Engineer: The target is a Sel1 repeat-containing protein from Gammaproteobacteria, possibly just one domain, and the site is a mostly helical surface toward its C-terminal end.

Target sequence: MLLNLSRKKSASISLQAAMTLTEWSERTIRRRVADGSLQCVSDNTASNKTLIYLKSIEADLCIPLSADDIELLKAADAGDAPAQTDLALLFLIHGKAKSAAYWLELAAKQNFPDAMHWLGRCYLCGEGFVKDETLALMWIAKAASLGHPVAQAQVEALSRQ

Starting nanobody: EVQLVESGGGLVQPGGSLTLSCAASGFTFSKSVMAWYRQAPGKKRELVAGISSEGTTLYMDSVKGRFTISRDNAKNSVYLQMNSLRAEDTAVYYCARMRVVNRDNGLIKISWGQGTLVTVSS

Predicted complex (target, then binder):
Amino acid sequence: MLLNLSRKKSASISLQAAMTLTEWSERTIRRRVADGSLQCVSDNTASNKTLIYLKSIEADLCIPLSADDIELLKAADAGDAPAQTDLALLFLIHGKAKSAAYWLELAAKQNFPDAMHWLGRCYLCGEGFVKDETLALMWIAKAASLGHPVAQAQVEALSRQ
Amino acid sequence: EVQLVESGGGLVQPGGSLTLSCAASGFTFSKSVMAWYRQAPGKKRELVAGISSEGTTLYMDSVKGRFTISRDNAKNSVYLQMNSLRAEDTAVYYCARMRVVNRDNGLIKISWGQGTLVTVSS
């Protein structure tokens, strides 16, 4: 099965996606583009958007990426909330909570209930996140109101006494 | 015992404004997560807005930009400023205190007030 290898040679990603994949600061990425150690897309038709060739950070990835993961990454970077959530889970299983939070927050801002529930769970349990019961409560309650079945089960009402 | 007493509801024309208030007692208000919920006739009770103990807010999209939740810890009170009201905002509005009761499964308990009716009608 050689089809996947031939389709992947020119993938490019946003600067922010590259930051989550390398754990580098924006300043570091921009410096490496300026000194030529990272390659970016030279076409300006994307209106001042910095796009980084994935190949140029391949040696510096903080998580392994399969061919399927690269397709997931491209969909997430294009704004697909389910893909952003799934990519965040990939970061979480590799212990990269800061990178996962970036993608979960993007999906949650699009009112994707699964992402809200995952944020709530992460803040409640503190798995690489700073524990924050207040944020956990607010995200779980919002997910429940949008119909998330697990979040709905987590919410319990008491009658006023 | 937890007590939450809402006030400020009433009849208002579309495009109008109301401020809801909730006086709270029976718990440490300054450390609580508070919210407003609403229930329209024939519908389930739904979240409107929440506010953390530190003042961080969260809104449902249906009210974002029109409603503002706030709190005054000195008065043990939470408020909902409602602007640009629409007919679909007609509901009984409930003050709510939320807390986590089990971190392992994320179980949340909500204590409710009695509610205050808001009617938006021309």

Analyst: Numbering runs sequentially along each chain, with no antibody scheme. Nothing here is assayed: structures and binding effects alike are a model's predictions.

Engineer: Are Val33Ala and Glu54Arg together neutral for binding?

Analyst: No, they are predicted to help, and both carry forward. In CDR1, Ala33 keeps valine's contacts with target Thr134 and Leu137. In CDR2, Glu54 has no steady partner, whereas Arg54 forms a salt bridge with target Asp132. Binder Ser53 also gains hydrogen bonds to target Thr134. A closer fit and complementary charge may both contribute.

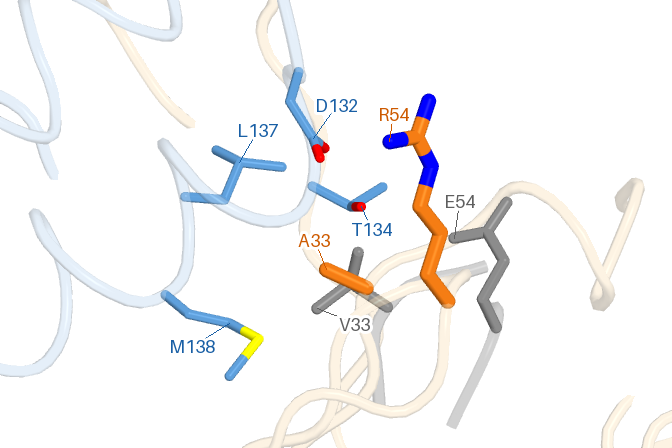
Val33Ala and Glu54Arg by target Asp132, Thr134, Leu137 and Met138, with old side chains gray, new ones orange and target residues blue. In every panel, a dashed line is a polar contact in that particular model; the text counts only contacts that most of the models share.

Engineer: After Ser52Phe, how well does it bind?

Analyst: Probably far less well than the best design so far. Ser52 in CDR2 sits against target Thr134 and Met138, and with phenylalanine the model finds no reliable placement for the binder. The ring likely lacks room.

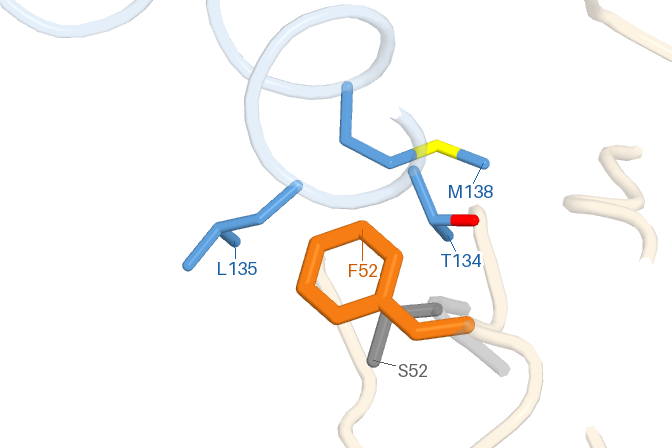
Ser52Phe by target Thr134, Leu135 and Met138.

Engineer: Do Ser32Gln and Tyr59Glu make it stick better?

Analyst: No, predicted binding stays roughly level, so neither is kept. Either side chain at binder position 32 only grazes target Thr134. Position 59 hydrogen-bonds to target Lys142 through its backbone, which glutamate can do too.

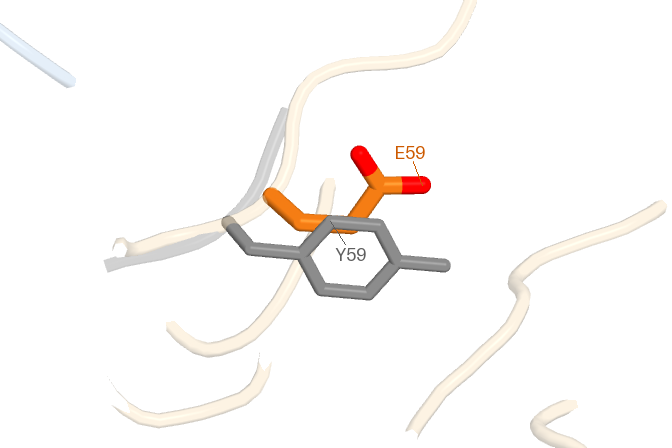
Tyr59Glu, with no target residue near enough to draw.

Engineer: Is Leu58Val neutral?

Analyst: Yes, the prediction is about the same, and leucine stays. Leu58 in CDR2 rests on target Met138 and Trp139. The shorter valine reaches only the methionine, suggesting that the tryptophan contact adds little.

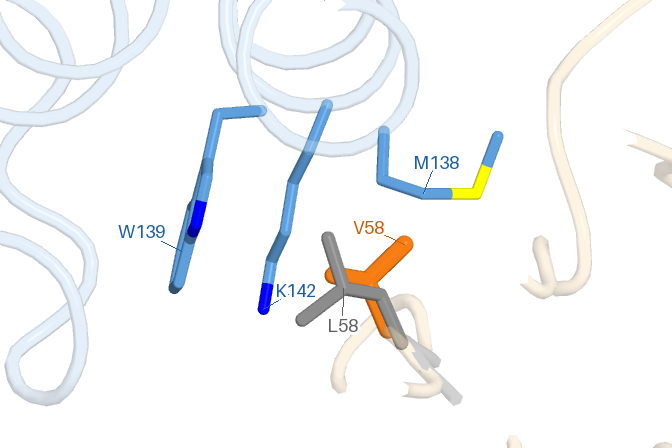
Leu58Val by target Met138, Trp139 and Lys142.

Engineer: How well does it bind after Ser52Arg?

Analyst: Probably much less well. Serine's fit against target Thr134 and Met138 gives way to a complex the model cannot settle. Although target Asp132 offers an opposite charge nearby, arginine seems too large here.

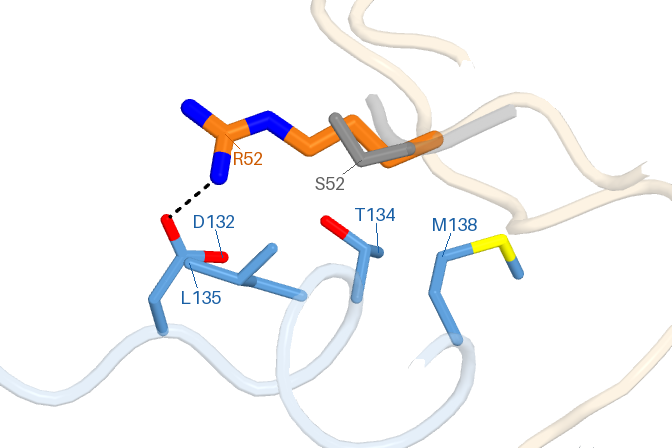
Ser52Arg by target Asp132, Thr134, Leu135 and Met138.

Engineer: Does Val100Leu improve binding?

Analyst: Yes, in the prediction, making this candidate the best design so far. This CDR3 residue keeps its contact with target Leu137 and trades target Leu124 for Glu133. The longer hydrophobic side chain may fill that space better.

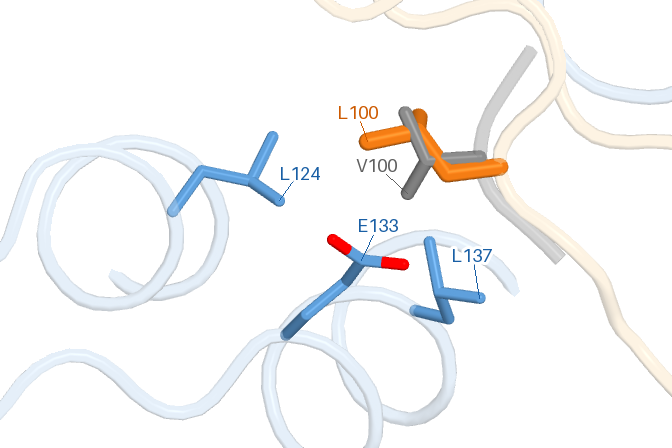
Val100Leu by target Leu124, Glu133 and Leu137.

Engineer: Is Ala33Ser with Arg99Pro a neutral change?

Analyst: No, it is predicted to be very detrimental. Beforehand, Ala33 meets target Thr134 and Arg99 in CDR3 skims target Leu137; afterward, no dependable binding arrangement emerges. Proline could distort the loop, or serine's hydroxyl could fit poorly, but this candidate cannot separate the two.

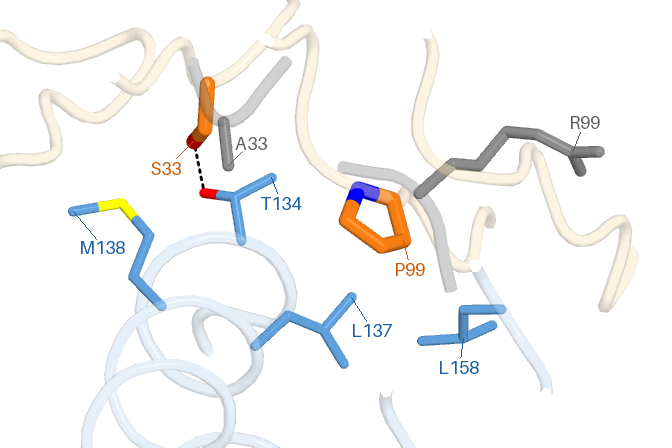
Ala33Ser and Arg99Pro by target Thr134, Leu137, Met138 and Leu158.

Engineer: After Met98Leu and Gly106Leu, how well does it bind?

Analyst: Probably better, and both CDR3 edits carry forward. Leu98 keeps target Leu137 but gives up Met138. Leu106 replaces glycine's backbone hydrogen bond to target Gln154 with packing against target Arg121, Leu124 and Gln154. Binder Arg103 picks up target Leu124, while binder Leu107 leaves target Gln154. More buried surface may help, though neither edit can claim the gain alone.

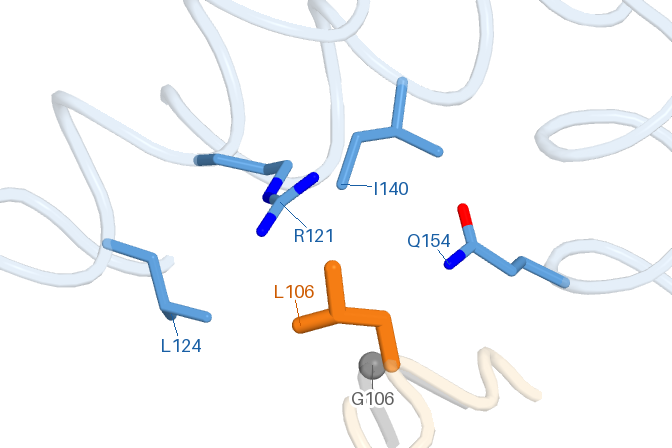
Gly106Leu by target Arg121, Leu124, Ile140 and Gln154.

Engineer: Does Leu106Gly with Lys109Gln make it stick better?

Analyst: No, computed binding is about unchanged, so neither is kept. Gly106 gives up leucine's packing and recovers the backbone bond to target Gln154. Gln109 mostly loses lysine's contact with target Leu158, which binder Leu107 now reaches. These exchanges may balance, and Leu106 does not look essential.

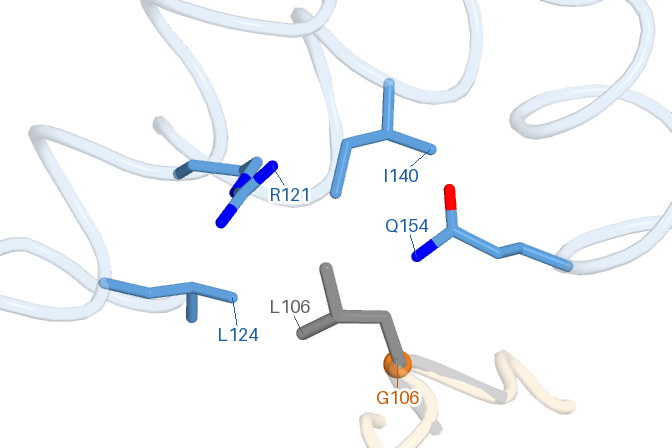
Leu106Gly by target Arg121, Leu124, Ile140 and Gln154.

Engineer: Are Ala33Tyr and Thr56Leu neutral together?

Analyst: No, predicted binding is far worse. Position 56 in CDR2 contacts target Leu135 either way. Tyr33 extends beyond target Thr134 to Leu137 and Met138, while binder Leu98 and Leu100 both lose target Leu137. The ring may crowd them out, although it is not tested alone. A regained salt bridge from binder Arg54 to target Asp132 does not compensate.

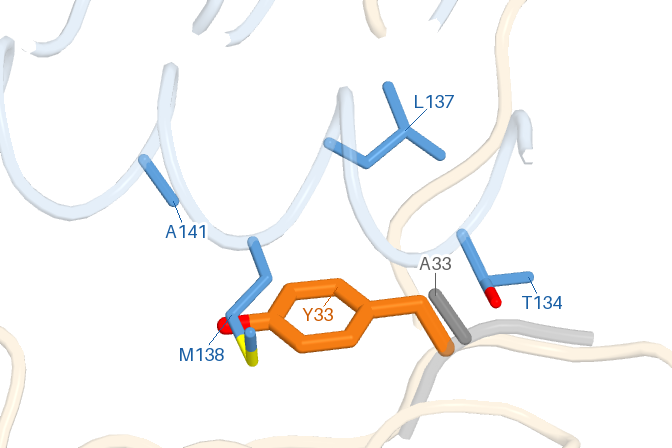
Ala33Tyr by target Thr134, Leu137, Met138 and Ala141.

Engineer: How does it bind after Ile108His?

Analyst: Probably less well. His108 in CDR3 retains isoleucine's contacts with target Leu137, Ile140 and Val155, and its backbone pairs with target Glu156 as well as Gln154. Lost contacts therefore don't explain it; the polar ring may simply suit this hydrophobic patch poorly.

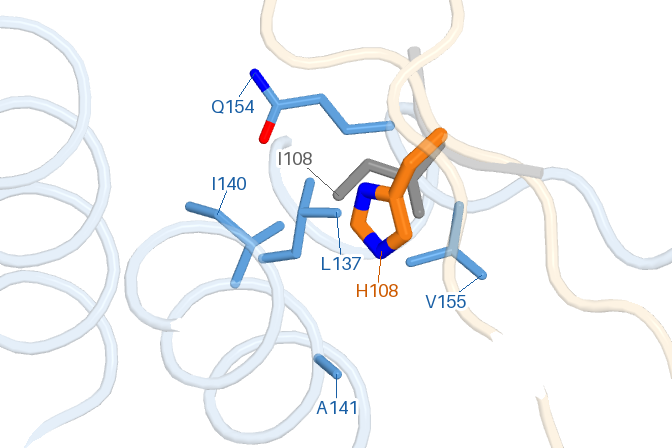
Ile108His by target Leu137, Ile140, Gln154 and Val155.

Engineer: Does Leu98Ala strengthen binding?

Analyst: No, it is expected to weaken it. Leu98 lies against target Leu137, which alanine scarcely reaches, probably leaving a gap in the hydrophobic packing.

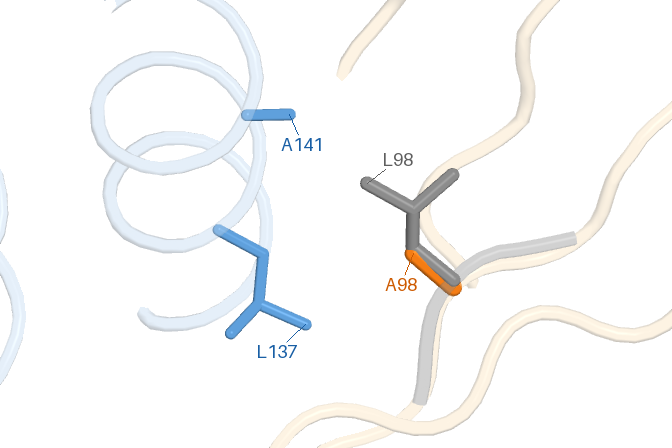
Leu98Ala by target Leu137 and Ala141.

Engineer: Is Ala33Val neutral for binding?

Analyst: No, the model predicts a large loss. Valine adds target Leu137 and Met138 to alanine's contact with Thr134, but binder Ser52 loses target Leu135 and binder Leu98 loses target Leu137. This isolates position 33 and suggests that even modest bulk there disturbs the neighbors' fit.

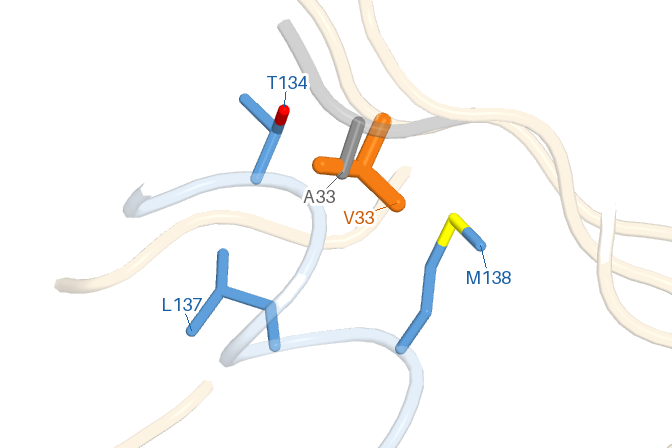
Ala33Val by target Thr134, Leu137 and Met138.

Engineer: After Arg99Ser, Val101Ala and Lys109Arg, how well does it bind?

Analyst: Probably better, and all three CDR3 edits carry forward. Ser99 still only brushes target Leu137. Ala101 grazes target Leu158, where valine has no steady contact, and Arg109 leans on that leucine as lysine does. Such small differences don't explain the gain or single out an edit.

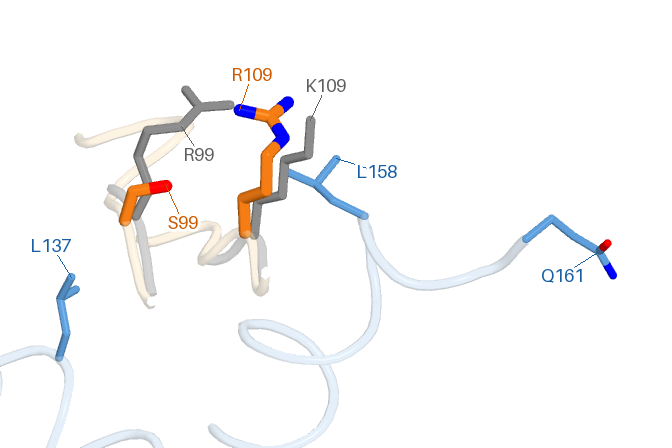
Lys109Arg and Arg99Ser by target Leu137, Leu158 and Gln161.

Engineer: Do Ser52Trp and Ser99Tyr make it stick better?

Analyst: No, predicted binding is much worse. Ser52 nestles against target Thr134, Leu135 and Met138, and Ser99 lightly touches target Leu137; with both rings, the binder has no trustworthy placement. Crowding at 52 would fit the phenylalanine and arginine results, but Tyr99 may contribute.

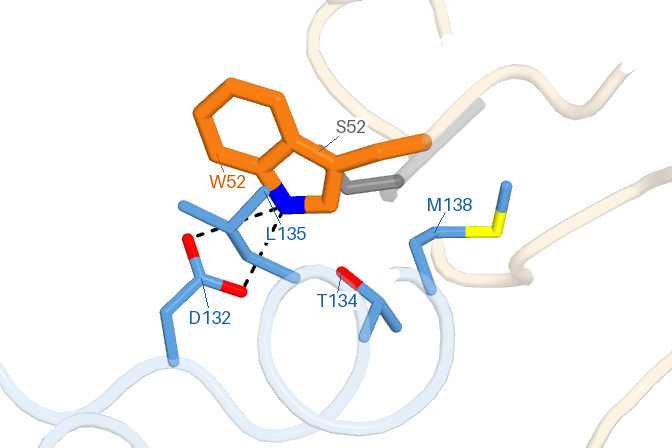
Ser52Trp by target Asp132, Thr134, Leu135 and Met138.

Engineer: Is the combination of Thr56Leu, Ser99Thr and Leu100Gly neutral?

Analyst: No, it is predicted to be strongly detrimental. Binder positions 56 and 99 keep their contacts, but Gly100 hardly reaches target Glu133 and Leu137, and binder Arg103 loses its salt bridge to that glutamate. Binder Leu106 shifts its packing from target Gln154 to Leu137. Lost packing and a looser loop at 100 are plausible causes, though the edits are not separated.

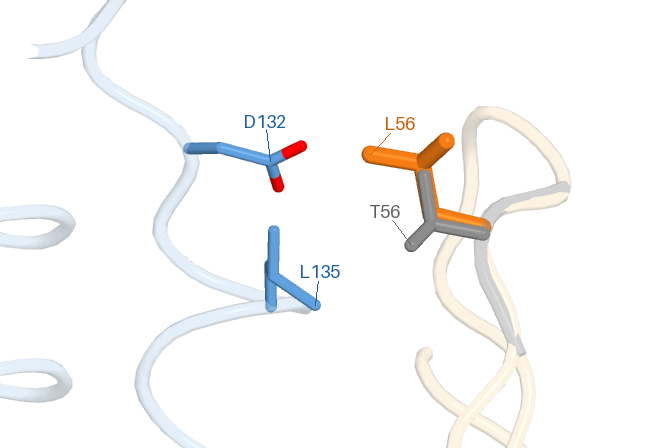
Thr56Leu by target Asp132 and Leu135.

Engineer: Which candidate is best overall?

Analyst: The one carrying Val33Ala, Glu54Arg, Met98Leu, Arg99Ser, Val100Leu, Val101Ala, Gly106Leu and Lys109Arg. Its interface is confidently modelled, and it is predicted to bind far better than the start.

Final sequence: EVQLVESGGGLVQPGGSLTLSCAASGFTFSKSAMAWYRQAPGKKRELVAGISSRGTTLYMDSVKGRFTISRDNAKNSVYLQMNSLRAEDTAVYYCARLSLANRDNLLIRISWGQGTLVTVSS

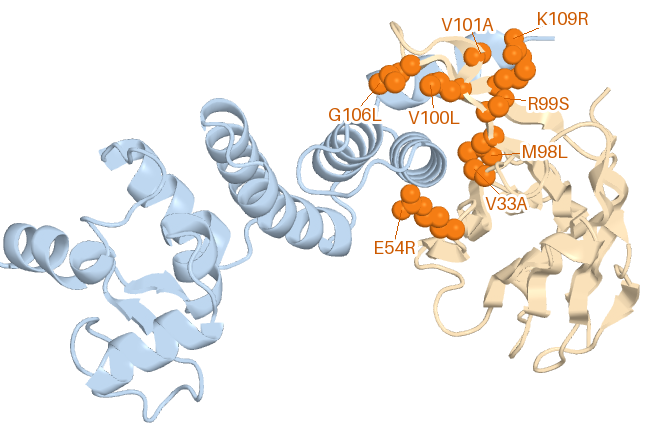
The final complex, with the target pale blue, the binder pale orange and side chains that differ from the start as orange spheres.

Engineer: What does this target want from a binder?

Analyst: The predictions favor hydrophobic CDR3 side chains around target Leu137: leucine at binder positions 98 and 100, and isoleucine at 108, which also covers target Ile140 and Val155. Against target Thr134 and Met138, they favor small binder residues, Ala33 and Ser52.

Around that core, binder Ser53 hydrogen-bonds to target Thr134, binder Arg103 pairs with target Glu133, and framework residues Leu47 and Met60 rest on target Lys142, though no edit tests these directly. Binder positions 32, 58, 59, 106 and 109 appear to tolerate the alternatives tried.

The predictions disfavor bulk at 33 or 52, alanine at 98 and histidine at 108. Proline at 99 and glycine at 100 are suspect too, but only from combined edits. Extra contacts alone do not make a better predicted binder, especially when they cost neighboring residues their fit.